# Fitting a minibinder to ribonuclease P protein subunit p14

The binder covered a strand edge on ribonuclease P protein subunit p14, the largely hydrophobic surface beside it and an adjoining loop. This 90-residue minibinder paired its first strand with that edge and laid its first helix alongside.

Target sequence: MAAAAFERRVLRRAAEHHYLRVRLELPDGGARPNAAQFKQLVVTALRELHGEVGAALPVDVLTYEEKTLSAILRVISSGLVKLWSALTLLGFYQNRRCAFRVLQEIRFPAPLYVGEEVTAAAEVKRLKGSVAHISVSCQVRESGKTVMEGMVKVMVPES

Starting binder sequence: SPARATATFRVGRDEDGRPYPVARLEEINDQDLRPILLQALAEVLYPAAENVAESNDLSDDEFNSILDSARVENDPEFERILKAVFRRYR

Computed backbone of the complex, before any changes:
């Protein structure tokens, strides 16, 4: 009973995770990290700001695309501030300047079940130069329950 | 009024009990920003699918099936964008 209930609670806790889409910028050039090097850079950022306790924070790199230096990171909600601050403050990779940019942050206020229909909405909040800031949300149509919300940045094609 | 778009999304089950994910574009009020709005909607639907998978204790195979089989009933451009976003996460 307790072990099975505990396991089901862990598996049903999507709302306990936050997702960040990030891009690594290398303004001075240099070699692009591979997936393992990218993950190690995230761990290094955490260690430099928060010490070994920060380095122990589990962060999943769900995808990494070397051509664009982009990744999706997953972290428990209690670690979001630690991760985001560490990424923001990291300045160097292999003795060259680097910077992480957080492009989107998504969270899940409530669970979403099979069979429930949601309305997803996207609304442009700001256009600055070539970047659109778009608020996003999902609400179950029947109840109005919010099951996802966040913000994304999307590049605007110029004509 | 601000540029916006909405879509519906539902993960049902087919006759064999497999996840059956379907979206439908509902409203879009700005044709110049259409590609950007559709991209944003697709970026939203991936975490919605992940919420379904975690909330219903779906296996990894079932989740990958959602990513592979998603359809948009009424907009081929949105479908191409959605499939491209979902493929990124495979």
């Amino acid at each position: 009973m307790a072990a099975a209930a505990f396991e089901r609670r862990v598996l049903r806790r999507a709302a306990e995770h936050h997702y960040l889409r990030v891009r690594l910028e290398l303004p001075d050039g240099g070699a692009r990290p591979n997936a393992a090097q990218f993950k190690q850079l995230v761990v290094t950022a955490l260690r430099e700001l928060h010490g070994e306790v920060g380095a122990a924070l589990p962060v999943d790199v769900l995808t990494y695309e070397e051509k664009t230096l982009s990744a999706i990171l997953r972290v428990i909600s209690s670690g979001l501030v630690k991760l985001w601050s560490a990424l923001t403050l990291l300045g160097f990779y292999q003795n060259r300047r680097c910077a992480f940019r957080v492009l989107q942050e998504i969270r899940f206020p409530a669970p979403l079940y099979v069979g429930e229909e949601v309305t997803a909405a996207a609304e442009v909040k700001r256009l600055k130069g070539s970047v659109a800031h778009i608020s996003v949300s999902c609400q179950v149509r029947e109840s109005g329950k919010t099951v996802m919300e966040g913000m994304v940045k999307v590049m605007v094609p110029e004509s | 009024s601000p540029a916006r778009a909405t879509a519906t999304f539902r993960v049902g089950r087919d006759e064999d009990g497999r996840p059956y994910p379907v979206a439908r574009l509902e409203e879009i009020n700005d044709q110049d920003l259409r590609p950007i709005l559709l991209q944003a909607l697709a970026e939203v639907l991936y975490p919605a699918a992940e919420n379904v998978a975690e909330s219903n204790d779906l296996s990894d195979d079932e989740f990958n099936s959602i990513l592979d089989s998603a359809r948009v009933e009424n907009d081929p451009e949105f479908e191409r964008i959605l499939k491209a976003v979902f493929r990124r996460y495979r």

All structures and binding outcomes here were computed, not measured. Each round applied mutations to the running best binder and was compared with it.

## Round 1: Val44→Ala

Val44, in the binder's first helix, rested against target Val136 and Met148. The alanine variant came out ahead in the prediction and became the running best. Ala44 kept only Val136, while binder Glu43 gained a hydrogen bond to target Gln104 and binder Glu26 a salt bridge to target Arg141. A smaller side chain may have let the helix settle more comfortably.

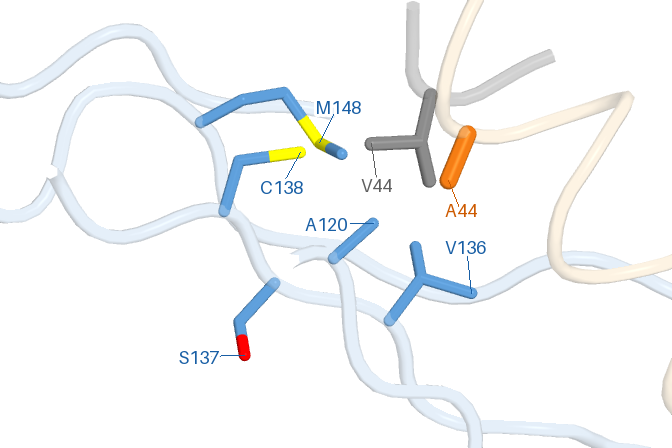
Val44→Ala, with the old side chain gray, the new one orange, and target residues including Val136 and Met148 blue. Each close-up shows one of several predicted models, with close polar atoms joined by dashes; only those that persist from model to model count as bonds in the text.

## Round 2: Pro47→Leu/Glu54→Tyr

Binder Pro47 lay against target Ile106, Phe108 and Met148, while Glu54 grazed target Val10 and Arg13. The pair was predicted to be deleterious. Leu47 reached the same partners and Tyr54 met target His17, but the salt bridge to target Arg141 disappeared. Neither mutation could be blamed separately.

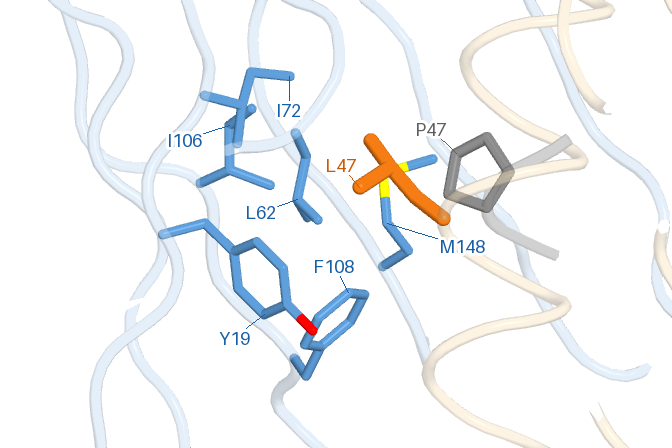
Pro47→Leu beside target Ile106, Phe108 and Met148.

## Round 3: Phe9→Lys

Phe9, on the binder's pairing strand, made a backbone hydrogen bond with target Val118 and also leaned against it. Lysine gave a far poorer predicted binder, for which no reliable placement emerged. The ring probably sheltered the strand pairing in a way a flexible, charged side chain could not.

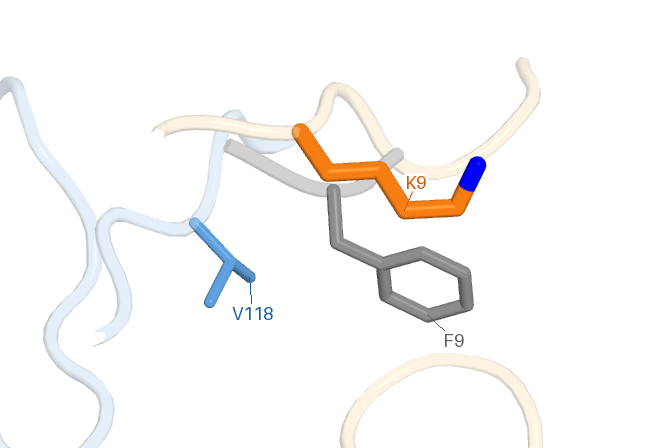
Phe9→Lys next to target Val118.

## Round 4: Thr6→Ile/Ala7→Val

On the same strand, Thr6 touched target Thr119 and Ala121, and Ala7 paired with the backbone of target Ala120. This variant came out behind in the prediction. Val7 kept the pairing and added packing, but Ile6 only skimmed its neighbors. Both replacements generally suit strands, so local fit was the likelier problem.

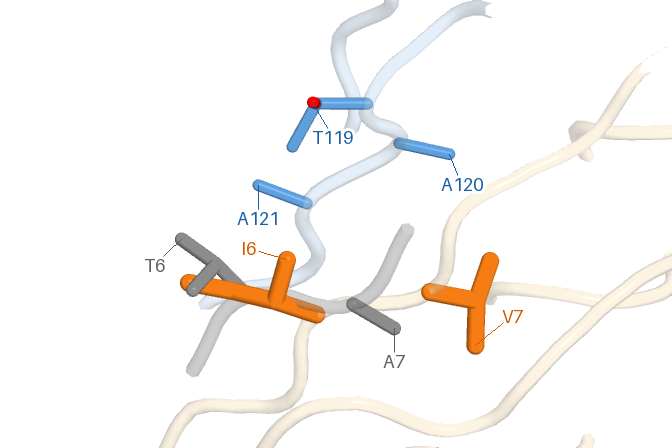
Thr6→Ile/Ala7→Val opposite target Thr119, Ala120 and Ala121.

## Round 5: Ala5→Arg

Binder Ala5 shared a backbone hydrogen bond with target Ala122. Arginine was predicted to be strongly deleterious. The bond survived, although binder Ala3 lost its packing against target Val124. A long, charged side chain may have been hard to accommodate, but the contacts did not explain so large an effect.

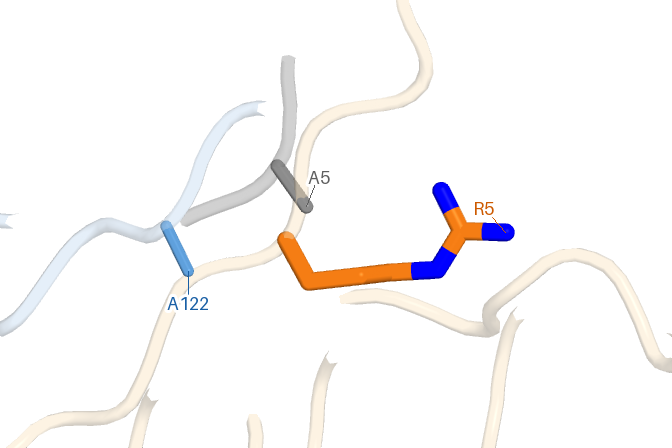
Ala5→Arg across from target Ala122.

## Round 6: Ala44→Trp

Binder Ala44 touched only target Val136. With tryptophan there, the design was a poorer predicted binder. The ring reached further, to target residues including Ile106, Met148 and Val152, but the polar links gained in round 1 were lost. Since alanine also outranked valine, bulk here probably interfered with seating the helix.

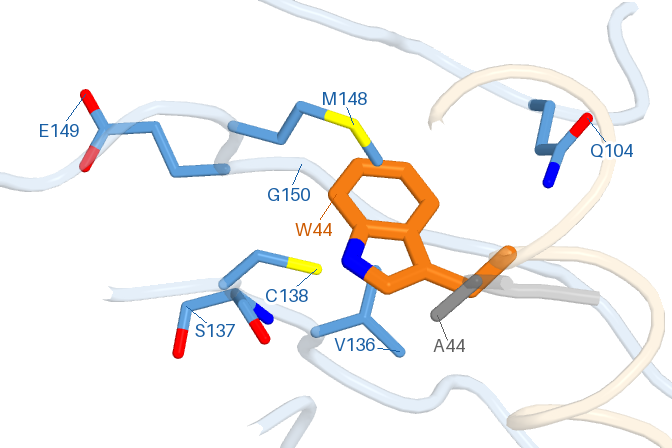
Ala44→Trp among target Gln104, Val136, Met148 and Glu149.

## Round 7: Glu50→Leu/Ser55→Asn

Along the binder helix, Glu50 formed a salt bridge with target Arg21. Ser55 met the target loop at Pro111 and Tyr113 and hydrogen-bonded to its Leu112 backbone. The prediction put this pair behind. Leu50 traded the salt bridge for target Tyr19 and Phe108, and Asn55 retained only Pro111. Either lost polar interaction could have mattered.

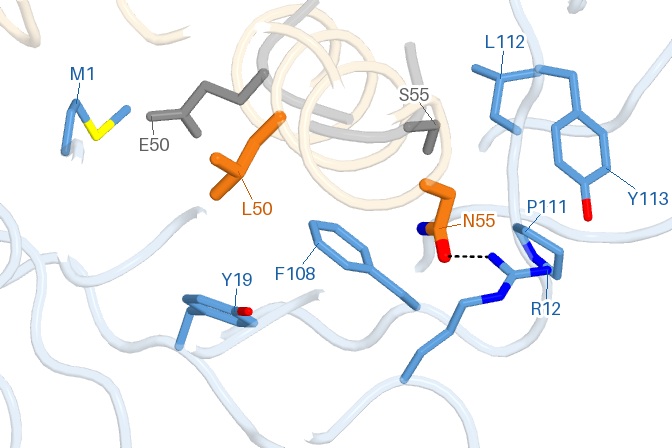
Glu50→Leu/Ser55→Asn with target Tyr19, Phe108, Pro111, Leu112 and Tyr113.

## Round 8: Phe9→Lys/Ser55→Met

Binder Phe9 sat on target Val118, and Ser55 held the target loop. The double mutant came out far behind in the prediction. The binder shifted, Lys9 found no lasting partner, and Met55 still touched the loop but lacked the hydrogen bond. Given round 3, the lysine probably accounted for much of the loss.

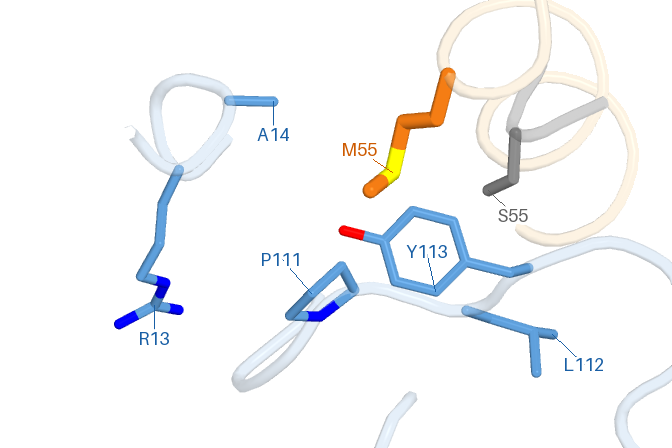
Ser55→Met near target Pro111, Leu112 and Tyr113.

## Round 9: Ala40→Gly/Pro47→Trp

In the binder helix, Ala40 contacted target Ile134, and Pro47 covered target Ile106, Phe108 and Met148. Together the mutations were predicted to be beneficial, and both joined the running best. Trp47 kept proline's partners, reached target Tyr19 and Ile72, and hydrogen-bonded to target Gln104; Gly40 made only glancing contacts. An indole, broad and nonpolar with a hydrogen-bond donor, plausibly suited this patch, though its contribution was not isolated.

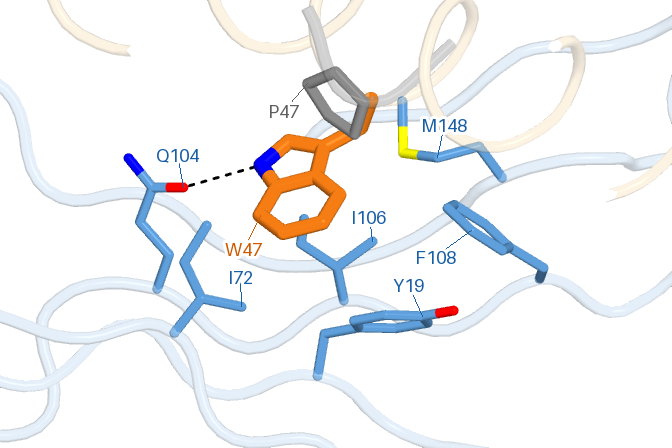
Pro47→Trp amid target Tyr19, Ile72, Gln104, Ile106, Phe108 and Met148.

## Round 10: Ala5→Tyr/Val11→Lys

Binder Ala5 and Val11 paired with the backbones of target Ala122 and Gly115, respectively. Replacing both produced a poorer predicted binder. The strand slipped by two residues, pairing Tyr5 with target Ala120, while Lys11 lost its hydrogen bond and lay against target Val114. Like the arginine result, this suggested limited room at position 5, although Lys11 may have contributed.

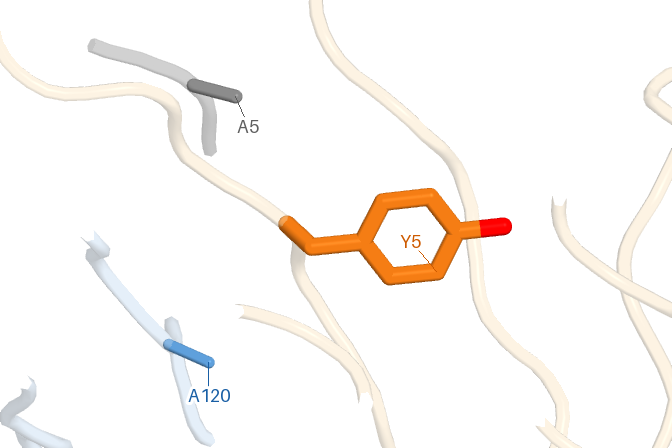
Ala5→Tyr near target Ala120, with the old binder superimposed on the new pose.

## Round 11: Trp47→Gly/Arg88→Ser

Binder Trp47 spanned the patch around target Ile106, and Arg88, in the third helix, sat near the similarly charged target Arg21. The combination was predicted to be deleterious. Gly47 merely brushed target Phe108 and Met148, and Ser88 hardly reached Arg21. Losing the indole probably outweighed any relief of repulsion.

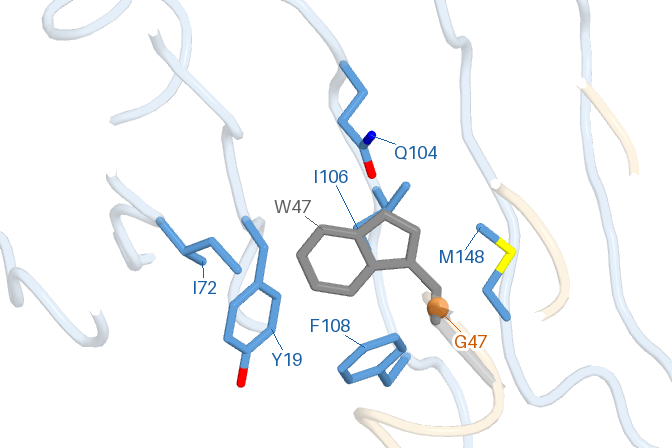
Trp47→Gly with target Tyr19, Ile72, Gln104, Ile106, Phe108 and Met148.

## Round 12: Ile36→Thr/Val52→Ile

Toward opposite ends of the binder's first helix, Ile36 touched target Ala132, Ile134, Val156 and Pro157, and Val52 touched target Leu112. The variant came out about level in the prediction and was not kept. Thr36 contacted target Val154 instead, and Ile52 stayed on Leu112, suggesting some latitude at both positions.

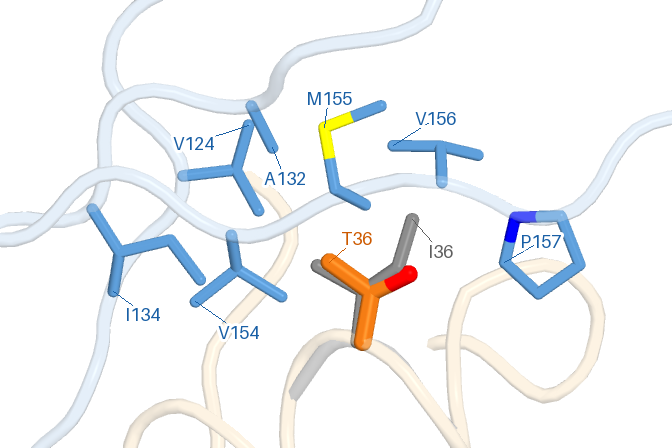
Ile36→Thr near target Ala132, Ile134, Val154, Val156 and Pro157.

## Round 13: Asn51→Met

Binder Asn51 nestled against target Phe108, Pro111 and Leu112 and hydrogen-bonded to the target backbone at Ala110, Leu112 and Val147. Methionine was predicted to be neutral, leaving the running best unchanged. It lost those bonds but kept the packing and added target Leu11 and Ala14, which may have compensated.

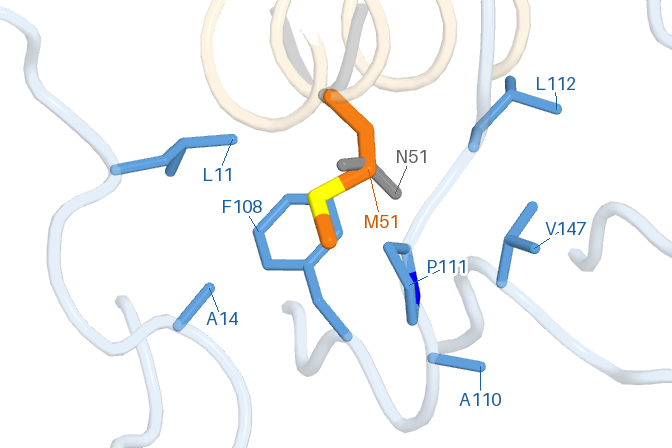
Asn51→Met among target Leu11, Ala14, Phe108, Pro111 and Leu112.

## Round 14: Arg10→Leu

Arg10, on the binder strand, formed a salt bridge with target Glu117 and a hydrogen bond to the backbone of target Gly115. Leucine made neither a better nor a poorer predicted binder and was not carried forward. It lay along target Gly115, Glu116 and Glu117 without either bond. Arginine's polar contacts apparently added little, perhaps because water competes for such groups.

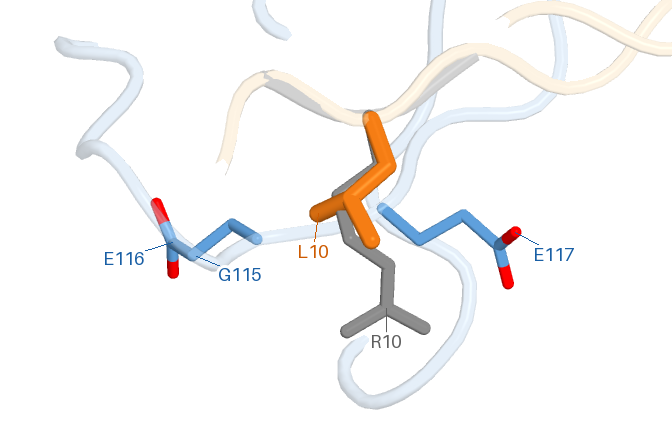
Arg10→Leu alongside target Gly115, Glu116 and Glu117.

## Round 15: Ile36→Tyr/Glu43→Asp

Binder Ile36 occupied the patch around target Ile134, while Glu43 touched target Val152 and hydrogen-bonded to target Gln104. The pair was predicted to be neutral, so the running best stood. Asp43 preserved both interactions. Tyr36 left target Ile134 and Pro157 but gained Leu127, Val154 and a hydrogen bond to the Ser130 backbone, seemingly an even exchange.

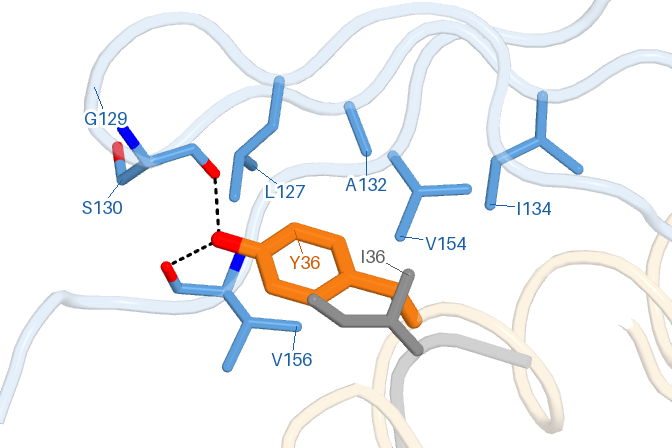
Ile36→Tyr beside target Leu127, Ser130, Ala132, Val154 and Val156.

## The overall best design

The round 9 design, carrying Ala40→Gly/Val44→Ala/Pro47→Trp, remained the best and was a far better predicted binder than the start.

Final binder sequence: SPARATATFRVGRDEDGRPYPVARLEEINDQDLRPILLQGLAEALYWAAENVAESNDLSDDEFNSILDSARVENDPEFERILKAVFRRYR

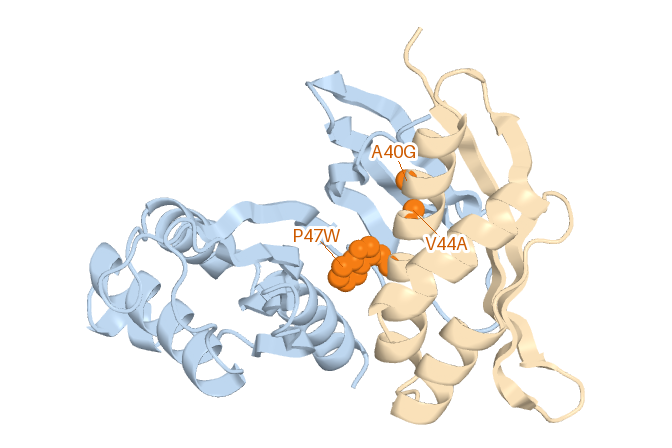
The final complex, with the target pale blue, the binder pale orange, and side chains differing from the start as orange spheres.

## What this target wants

The predictions favored a binder strand paired in register with the target edge from Gly115 to Val124, with a small alanine at binder position 5 and a hydrophobic phenylalanine at 9. Arginine at 5 and lysine at 9 were the clearest things to avoid, and enlarging Thr6 and Ala7 together was also unfavorable.

On the binder helix, they favored a small residue at 44 and tryptophan at 47, the latter tested only alongside glycine at 40. Added contacts alone were a poor guide, as tryptophan at 44 showed. Glu50 and Ser55 were preferred to the replacements tried, with serine's hydroxyl apparently well suited to the target loop's backbone. Binder positions 10, 36, 43, 51 and 52 accepted the tested alternatives with little change in predicted binding.